Client: Which surface of the target does my binder cover?

Consultant: It covers a patch of helices and loops on the YprB ribonuclease H-like domain-containing protein from the Parcubacteria group, where exposed phenylalanines lie beside a loop carrying arginine and lysine. All the structures are computed, and each effect I describe comes from a model's rating of the interface, with nothing measured.

Client: This is the target sequence: MSREVVFDIETQNTFEEVGAGNHRGLRVSLVVAYSYEDDTFRSFREEQLKDLWPLLERAERIIGYNSKFFDVPVLQNYYTGDLSRIPHLDLLEEIRRSAGFRPKLDDIARATLNTQKSGHGLEAVEWFKQVEWDKIEKYCTDDVRITRDVYEYGKTHKQVFYPDMTGNIKPIAVKFGLERVVANSEGIAAGTGMNLTLPF

And this is my starting minibinder, 84 residues long: MEELIKEFGYTEEDVKEALSGDFVNSAYQVFEYYMKAGDKEKAKEYLKELGKKDMEAAVAVVVNFVMEYGADPEEFREVLEEAL

Structure prediction before any mutation:
Amino acid sequence: MSREVVFDIETQNTFEEVGAGNHRGLRVSLVVAYSYEDDTFRSFREEQLKDLWPLLERAERIIGYNSKFFDVPVLQNYYTGDLSRIPHLDLLEEIRRSAGFRPKLDDIARATLNTQKSGHGLEAVEWFKQVEWDKIEKYCTDDVRITRDVYEYGKTHKQVFYPDMTGNIKPIAVKFGLERVVANSEGIAAGTGMNLTLPF
Amino acid sequence: MEELIKEFGYTEEDVKEALSGDFVNSAYQVFEYYMKAGDKEKAKEYLKELGKKDMEAAVAVVVNFVMEYGADPEEFREVLEEAL
């Protein structure tokens, strides 16, 4: 089984409260991680992040949406090592390179999978203030599941979709597989992106 | 919208590169927050101050908002010009 981990975080506060660029002022409320190895979702509150680190450190790579620019910088406030050294696929980074802008995950998921997110991040901050952990966990778990499903679609089909400004569904070419140099041998395709699952 | 980018002296590649940065990502979230709250005056004030410090970032924020929400880019032209 793959050792990839799909994850998402929710925060206690927002950039409006602490200022743009101030990731150090953001605090985690909840992290959800899906492990392909175990086929399980796990939740970690702020005080449980010490239990998250081994999962990320073992990962063949971590996968998120806007995770290089948001999730990892926020988690870095809690981690004594360097999280940027963990192999990382940020789906938004790949989508942005192709599309030229930063679509919302919800728009990608609706256009690609016909699915919807159950809320948005500002609601999770409000739920944190109201101590509604079940809502935070459901919302974050739904985001991780949707991120995983978008990843799998884009890895298989080499594209995802988004609705343009007029509502027309447009393709975005993506490259979600791992690129590597494959040793020259018969029957092995170069540049397929999957380290462990090449079809022979 | 390509006309807006060109008129401020940038290329589409400049905007794509600006959108790859941590700061621009977080600045967009602040701008988006104000716009979604219906506080266009705060959004425009924020955009103007951003443009005074980094016009490329301000243009990138507008481009991304237009692409995501279908807003009229002309709504922000005057504010961007005031930031020059």
């Amino acid at each position: 089984m793959s050792r990839e981990v799909v994850f998402d975080i929710e925060t206690q506060n927002t950039f409006e409260e602490v200022g743009a660029g101030n990731h150090r002022g953001l605090r985690v409320s909840l992290v959800v991680a899906y492990s392909y190895e175990d086929d399980t979702f796990r939740s970690f509150r702020e005080e449980q992040l010490k239990d998250l680190w081994p999962l990320l450190e073992r990962a063949e790579r971590i996968i998120g949406y806007n995770s290089k620019f948001f999730d990892v910088p926020v988690l870095q406030n809690y981690y004594t090592g360097d999280l940027s050294r963990i192999p990382h696929l940020d789906l938004l980074e790949e989508i942005r390179r192709s599309a030229g802008f930063r679509p919302k995950l919800d728009d990608i998921a609706r256009a690609t999978l016909n699915t919807q997110k159950s809320g948005h991040g500002l609601e999770a901050v409000e739920w944190f203030k109201q101590v509604e952990w079940d809502k935070i966990e459901k919302y974050c778990t739904d985001d991780v599941r949707i991120t995983r499903d978008v990843y799998e679609y884009g890895k298989t089909h080499k594209q995802v979709f988004y609705p343009d400004m007029t509502g027309n569904i447009k393709p975005i070419a993506v490259k979600f597989g791992l690129e590597r140099v494959v040793a020259n041998s018969e029957g092995i395709a170069a540049g397929t992106g999957m380290n462990l699952t090449l079809p022979f | 919208m390509e006309e807006l980018i060109k008129e401020f002296g940038y290329t589409e590649e400049d905007v794509k590169e600006a959108l790859s940065g941590d700061f621009v990502n977080s600045a967009y979230q602040v701008f988006e927050y104000y716009m979604k709250a219906g506080d266009k005056e705060k959004a425009k004030e924020y955009l103007k101050e951003l443009g005074k410090k980094d016009m490329e970032a301000a243009v990138a924020v507008v481009v991304n908002f237009v692409m995501e929400y279908g807003a009229d880019p002309e709504e922000f032209r005057e504010v961007l010009e005031e930031a020059l």

What happens with E32I and M67G?

Consultant: That mutant is predicted to bind more weakly than the start. The binder's Glu32, in helix 3, forms a salt bridge with target Lys104, and its Met67, in helix 5, rests against target Phe101. Isoleucine removes the charge and glycine the side chain. Either loss could matter, but the mutant has no reliable pose to inspect.

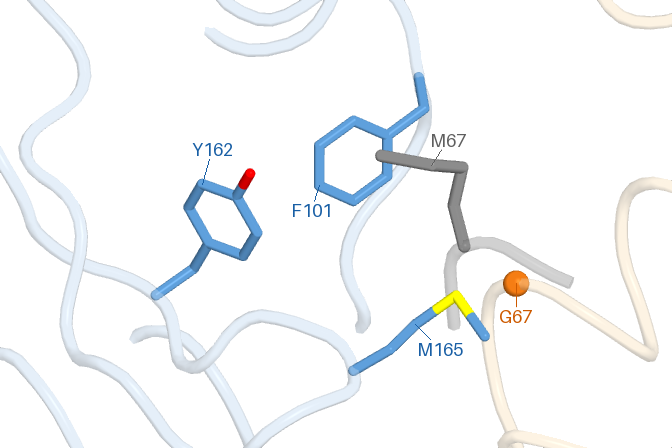
M67G is shown with target Phe101, Tyr162 and Met165, with the old side chain in gray, the new in orange and target residues in blue. Dashes in these pictures mark polar contacts in a single prediction; the text goes by what most predictions agree on, which may be fewer bonds.

Client: What about S26T with N64V?

Consultant: Predicted affinity falls sharply. Binder Ser26 fits against target Phe15 and Ala20 and hydrogen-bonds to the backbone of target Gly21, while binder Asn64 bonds to the backbone of target Arg102. The mutant's placement is uncertain, but threonine may crowd its site, and valine's side chain cannot form hydrogen bonds.

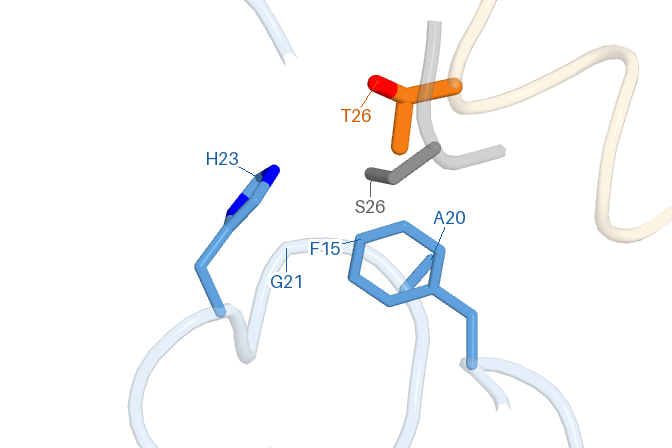
S26T is laid onto the earlier pose beside target Phe15, Ala20, Gly21 and His23.

Client: And G21M with E32D?

Consultant: It comes out behind the start in the prediction, without a dependable pose. The binder's Gly21 lies in a loop and has no steady target contact. Methionine might restrict that loop, or the shorter aspartate might fall short of target Lys104.

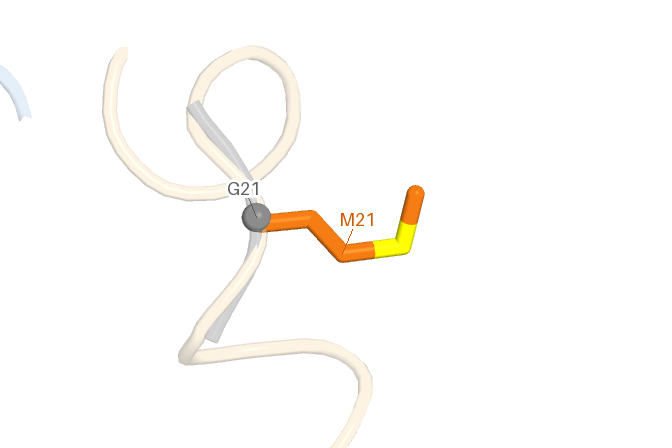
G21M is laid onto the earlier pose, with no target residue near enough to draw.

Client: How do K16V and N25Q fare?

Consultant: Their predicted effect is negative. Binder Lys16, in helix 2, lies against target Gly100, and binder Asn25, in helix 3, hydrogen-bonds to target Asn66 and Arg102. The new contacts are unclear, though valine suits helices less well and glutamine's extra length could misplace the amide.

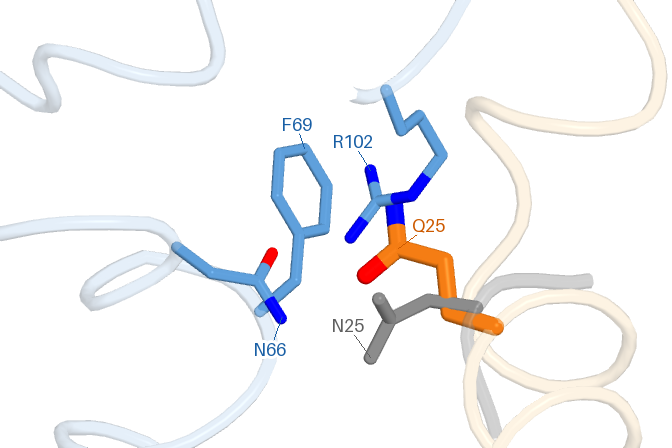
N25Q appears with target Asn66, Phe69 and Arg102.

Client: What do A27I and Y46Q do?

Consultant: Together they are predicted to be deleterious. The binder's Ala27 and Tyr46, in helices 3 and 4, only graze target Ala20, and the mutant cannot be placed reliably. The contacts explain little, so the trouble may lie in the binder's own packing.

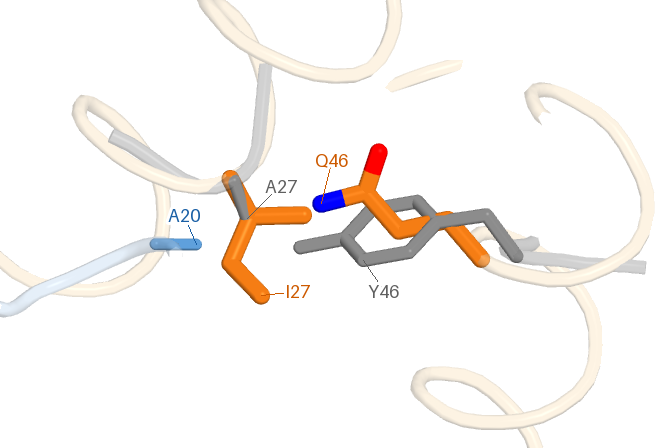
A27I and Y46Q are drawn with target Ala20.

Client: And G21W with Q29V?

Consultant: This mutant is predicted to bind far more weakly than the start, and no clear pose emerges. Binder Gln29, in helix 3, leans on target Phe15, which a short, branched valine may reach poorly. Tryptophan could also strain the binder's loop.

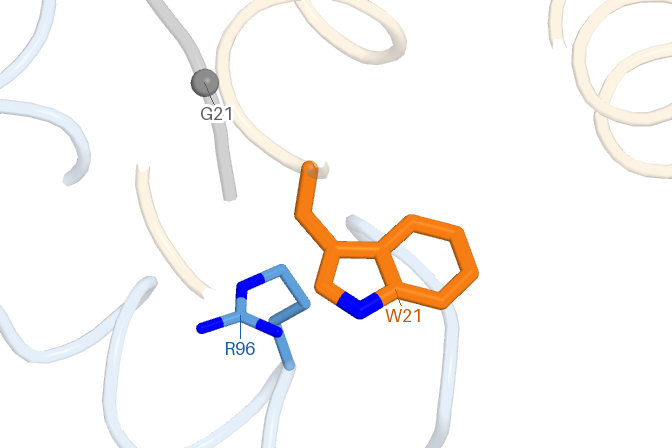
G21W is overlaid on the earlier pose near target Arg96.

Client: What about Q29M alone?

Consultant: Predicted affinity rises, making this the current lead. Methionine keeps the contact with target Phe15 and also reaches Phe70, while binder Asn64 picks up target Phe101. A long, flexible, nonpolar side chain probably suits these aromatic rings better than an amide does.

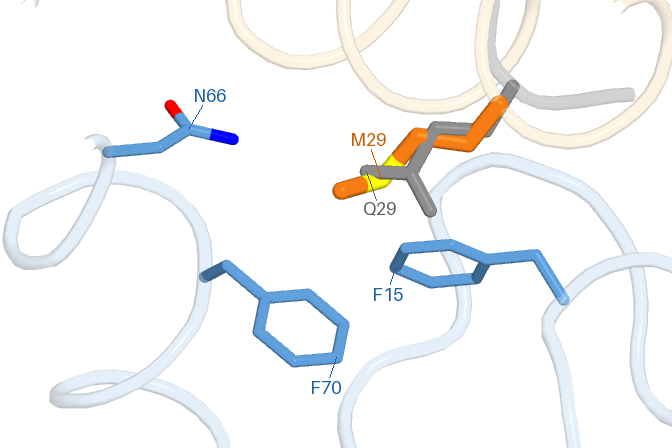
Q29M is shown with target Phe15, Asn66 and Phe70.

Client: What if S20G and D22E are added?

Consultant: The predicted effect is strongly positive, and both join the current lead. Binder Glu22, early in helix 3, retains aspartate's contact with target Phe69 and extends to His23. Binder Asn25 also gains target Phe69, although Asn64 loses target Phe101. Position 20, ending helix 2, only brushes target Phe69 and Arg96 before and after. Glutamate's reach may help, or glycine may ease the turn, but their shares cannot be separated.

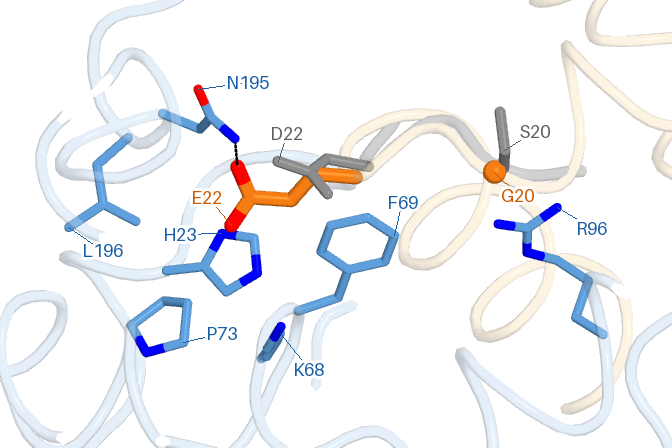
D22E and S20G appear with target residues including His23, Phe69 and Arg96.

Client: How about E22W with Y34R?

Consultant: The pair is predicted to be neutral, so neither is kept. Tryptophan adds target Gly21 to the contacts with His23 and Phe69. Arginine, in helix 3, touches target Glu16 as tyrosine does and adds a salt bridge. The extra contacts bring no evident net benefit.

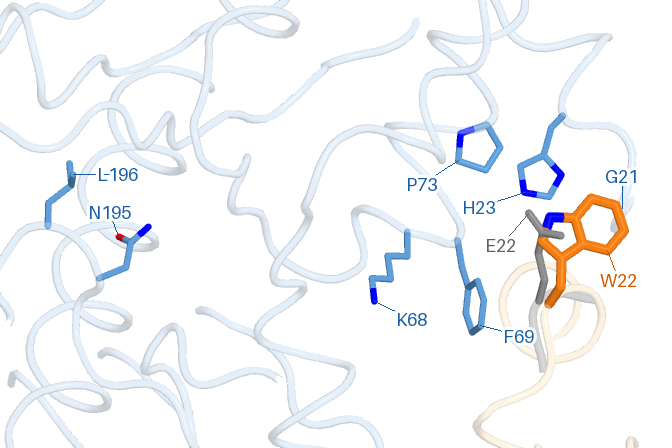
E22W is drawn with target residues including Gly21, His23 and Phe69.

Client: And M29L with E32D?

Consultant: It comes out far behind the current lead in the prediction. Leucine still touches target Phe15 but loses Phe70, and aspartate gives up the salt bridge to target Lys104. Both replacements preserve chemical character, which suggests that reach matters at one or both positions.

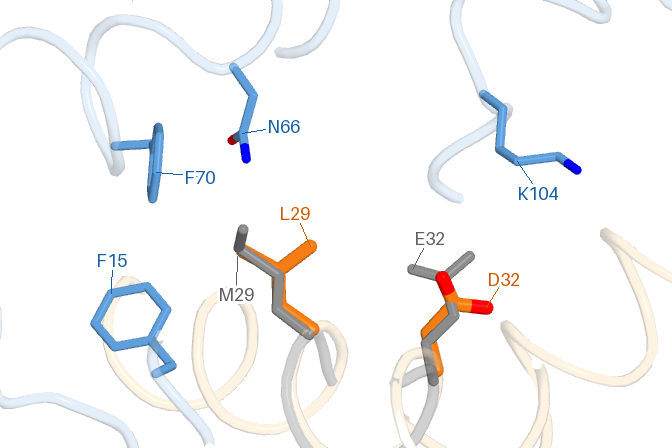
M29L and E32D are shown with target Phe15, Asn66, Phe70 and Lys104.

Client: What does E68D do by itself?

Consultant: Predicted affinity falls. Binder Glu68, in helix 5, lies against target Lys104 and bonds to its backbone, but sits near the negatively charged Asp107. Aspartate keeps all this and adds a salt bridge and a backbone hydrogen bond with Lys104. The like-charge pairing persists, but the contacts do not explain the decline.

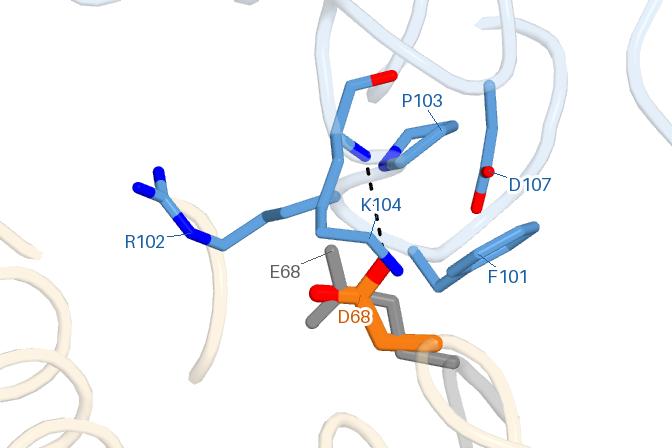
E68D appears with target Phe101 through Lys104, and Asp107.

Client: And G21T with E68Q?

Consultant: This mutant is predicted to bind more tightly and becomes the current lead. Glutamine stays against target Lys104 and now bonds to the backbone of Arg102, with no charge to repel Asp107. That relief is a plausible cause, although threonine, which like glycine only skims target Phe69, may contribute.

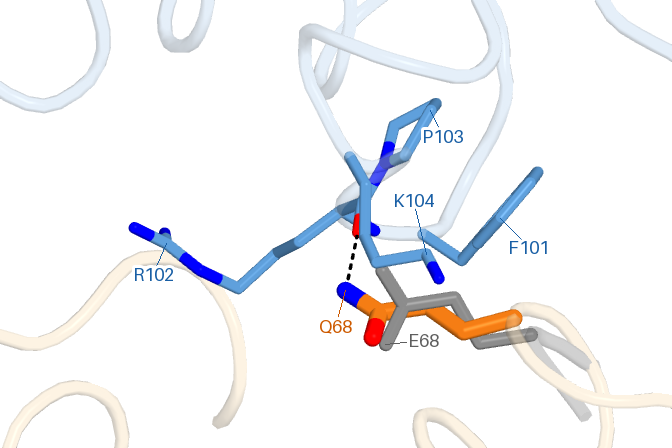
E68Q is drawn with target Phe101, Arg102, Pro103 and Lys104.

Client: What about T21E and N64S?

Consultant: They are predicted to be strongly deleterious. Glutamate finds no steady partner. Serine keeps the hydrogen bond to the backbone of target Arg102 but loses asparagine's packing there. The pose shifts: binder Leu19 loses its contact with target Phe101 and its backbone bond to Arg102, and binder Asn25 no longer nestles against Arg102. Asn64 may therefore help position its neighbours.

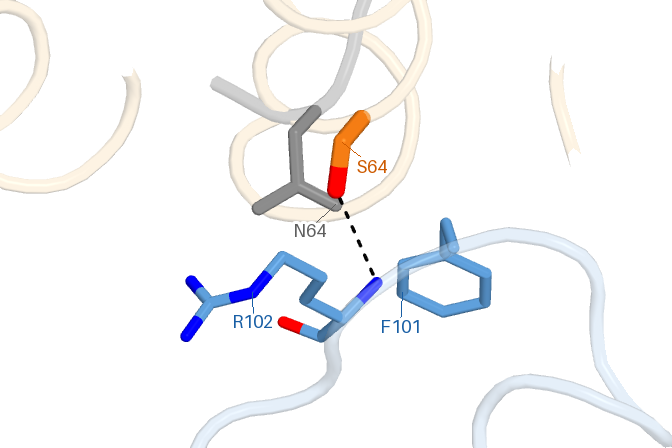
N64S is shown with target Phe101 and Arg102.

Client: How do M67V and Y69R fare?

Consultant: Predicted affinity drops steeply. In helix 5, valine retains target Phe101 but loses methionine's contact with Met165. Arginine trades tyrosine's packing against target Lys104 for a salt bridge to Asp107, and binder Glu32 regains its bridge to Lys104. The charge pairs apparently cannot make up for the lost packing.

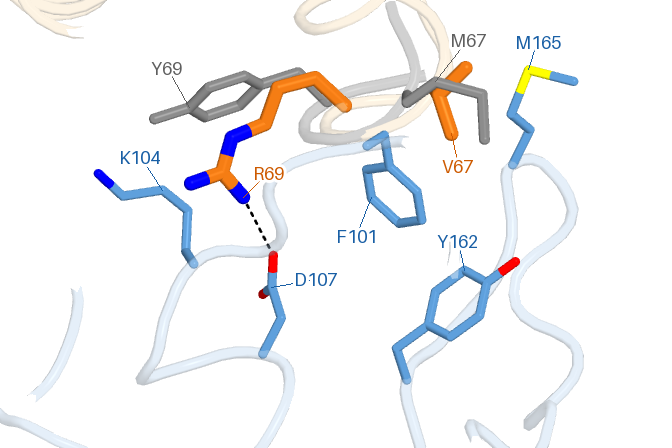
M67V and Y69R appear with target Phe101, Lys104, Asp107, Tyr162 and Met165.

Client: And A27N with E56K?

Consultant: It comes out ahead in the prediction, and both mutations enter the current lead. Asparagine, like alanine, hardly meets target Ala20, and position 56, in helix 5, has no steady target contact either way. Binder Phe23 even loses its contact with Ala20. The interface leaves this gain unexplained.

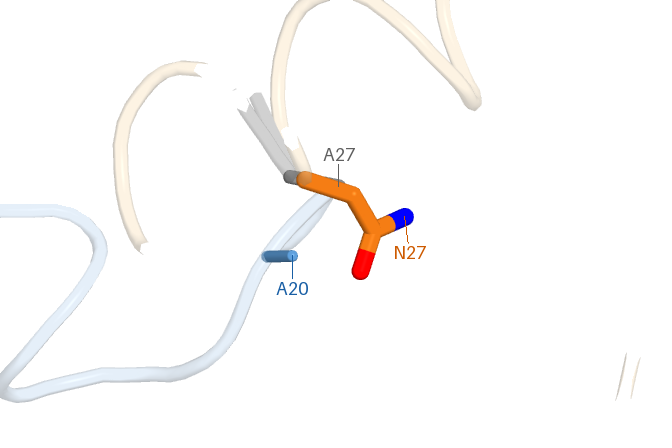
A27N is drawn beside target Ala20.

Client: What happens with N25D and K36L?

Consultant: Predicted affinity is about unchanged, and the current lead stays. Aspartate keeps the hydrogen bond to target Asn66 and the packing against Phe69 and Arg102, while a salt bridge replaces the hydrogen bond to Arg102. Leucine, in helix 3, settles against target His120, which lysine scarcely reaches. Both seem tolerated, unless their effects cancel.

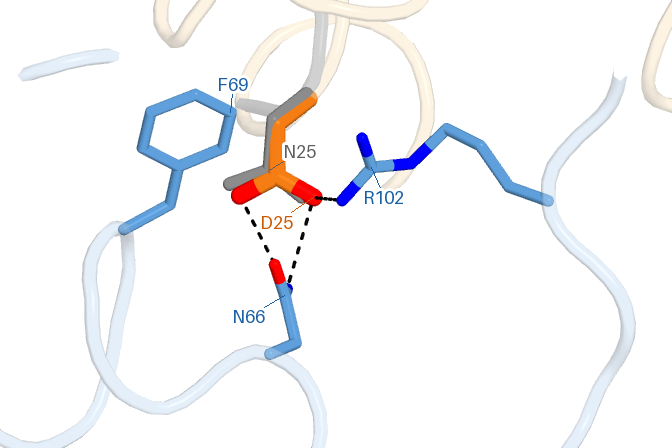
N25D is shown with target Asn66, Phe69 and Arg102.

Client: What about V30T and N64W?

Consultant: The predicted effect is strongly negative. Binder Val30 sits against target Phe15, Glu16 and Ala20, whereas the more polar threonine only grazes Phe15 and Ala20. Binder Ser26 loses Ala20 too. Tryptophan preserves the contacts with target Arg102, and binder Lys16 and Leu19 gain contacts with target Arg96. Looser packing along helix 3 is a likely cause, though tryptophan's bulk may also matter.

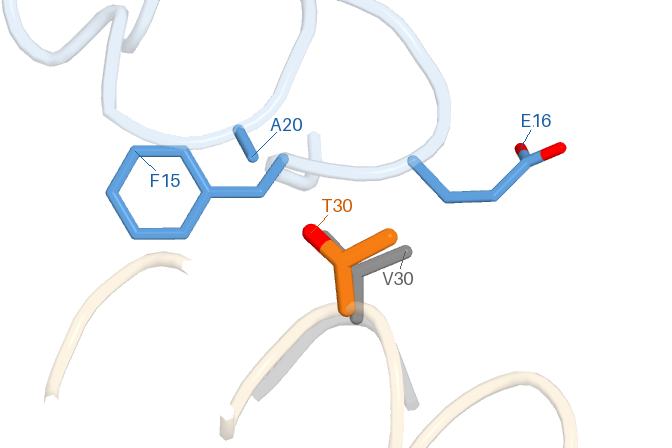
V30T appears with target Phe15, Glu16 and Ala20.

Client: And M29R with N64S?

Consultant: That mutant is predicted to bind much more weakly, with no trustworthy pose. Arginine would put a charge where methionine meets target Phe15 and Phe70, and serine would offer target Arg102 less surface than asparagine. Either could be responsible.

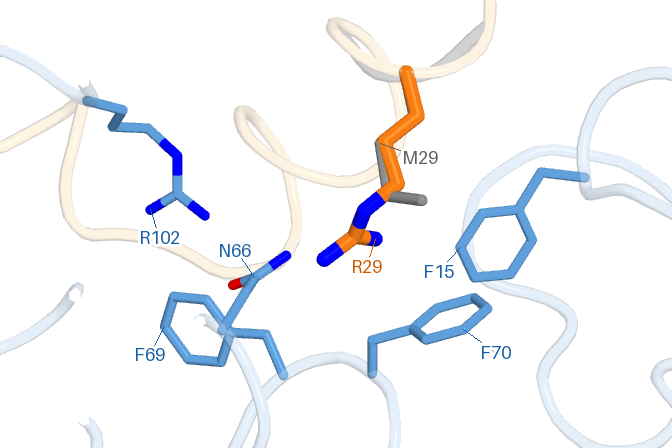
M29R is laid onto the earlier pose with target Phe15, Asn66, Phe69, Phe70 and Arg102.

Client: Which design ranks best overall?

Consultant: The one carrying S20G, G21T, D22E, A27N, Q29M, E56K and E68Q. It is predicted to bind far more tightly than the start, and its interface is modelled with confidence. Its sequence is: MEELIKEFGYTEEDVKEALGTEFVNSNYMVFEYYMKAGDKEKAKEYLKELGKKDMKAAVAVVVNFVMQYGADPEEFREVLEEAL

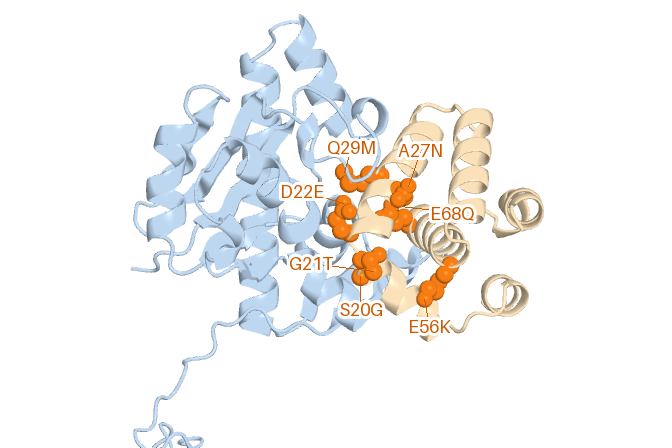
The whole final complex is shown with the target in pale blue, the binder in pale orange and side chains that differ from the start as orange spheres.

Client: So what does this target want from a binder?

Consultant: The predictions favor close packing of helix 3 against the target's aromatic patch. The clearest case is a flexible, nonpolar methionine at binder position 29, spanning target Phe15 and Phe70. Around it, they favor a small hydrogen-bonding Ser26, a nonpolar Val30, and Glu22 reaching target His23 and Phe69, accompanied by binder Gly20. Position 25 appears to accept asparagine or aspartate between target Asn66 and Arg102.

Along the target loop from Phe101 to Lys104, they favor hydrogen bonds supported by packing. The binder's Asn64 and Gln68 offer amides to the backbone of target Arg102, while its Leu19, Met67 and Tyr69 provide nonpolar or aromatic surface.

They disfavor aspartate at binder position 68, near target Asp107, and mutants that shorten positions 32 or 67, replace Asn64, make position 30 polar, or put a branched or charged residue at 29. Most of those mutations come in pairs, so individual blame is tentative. An added salt bridge is no assurance of higher predicted affinity here, especially when it costs packing.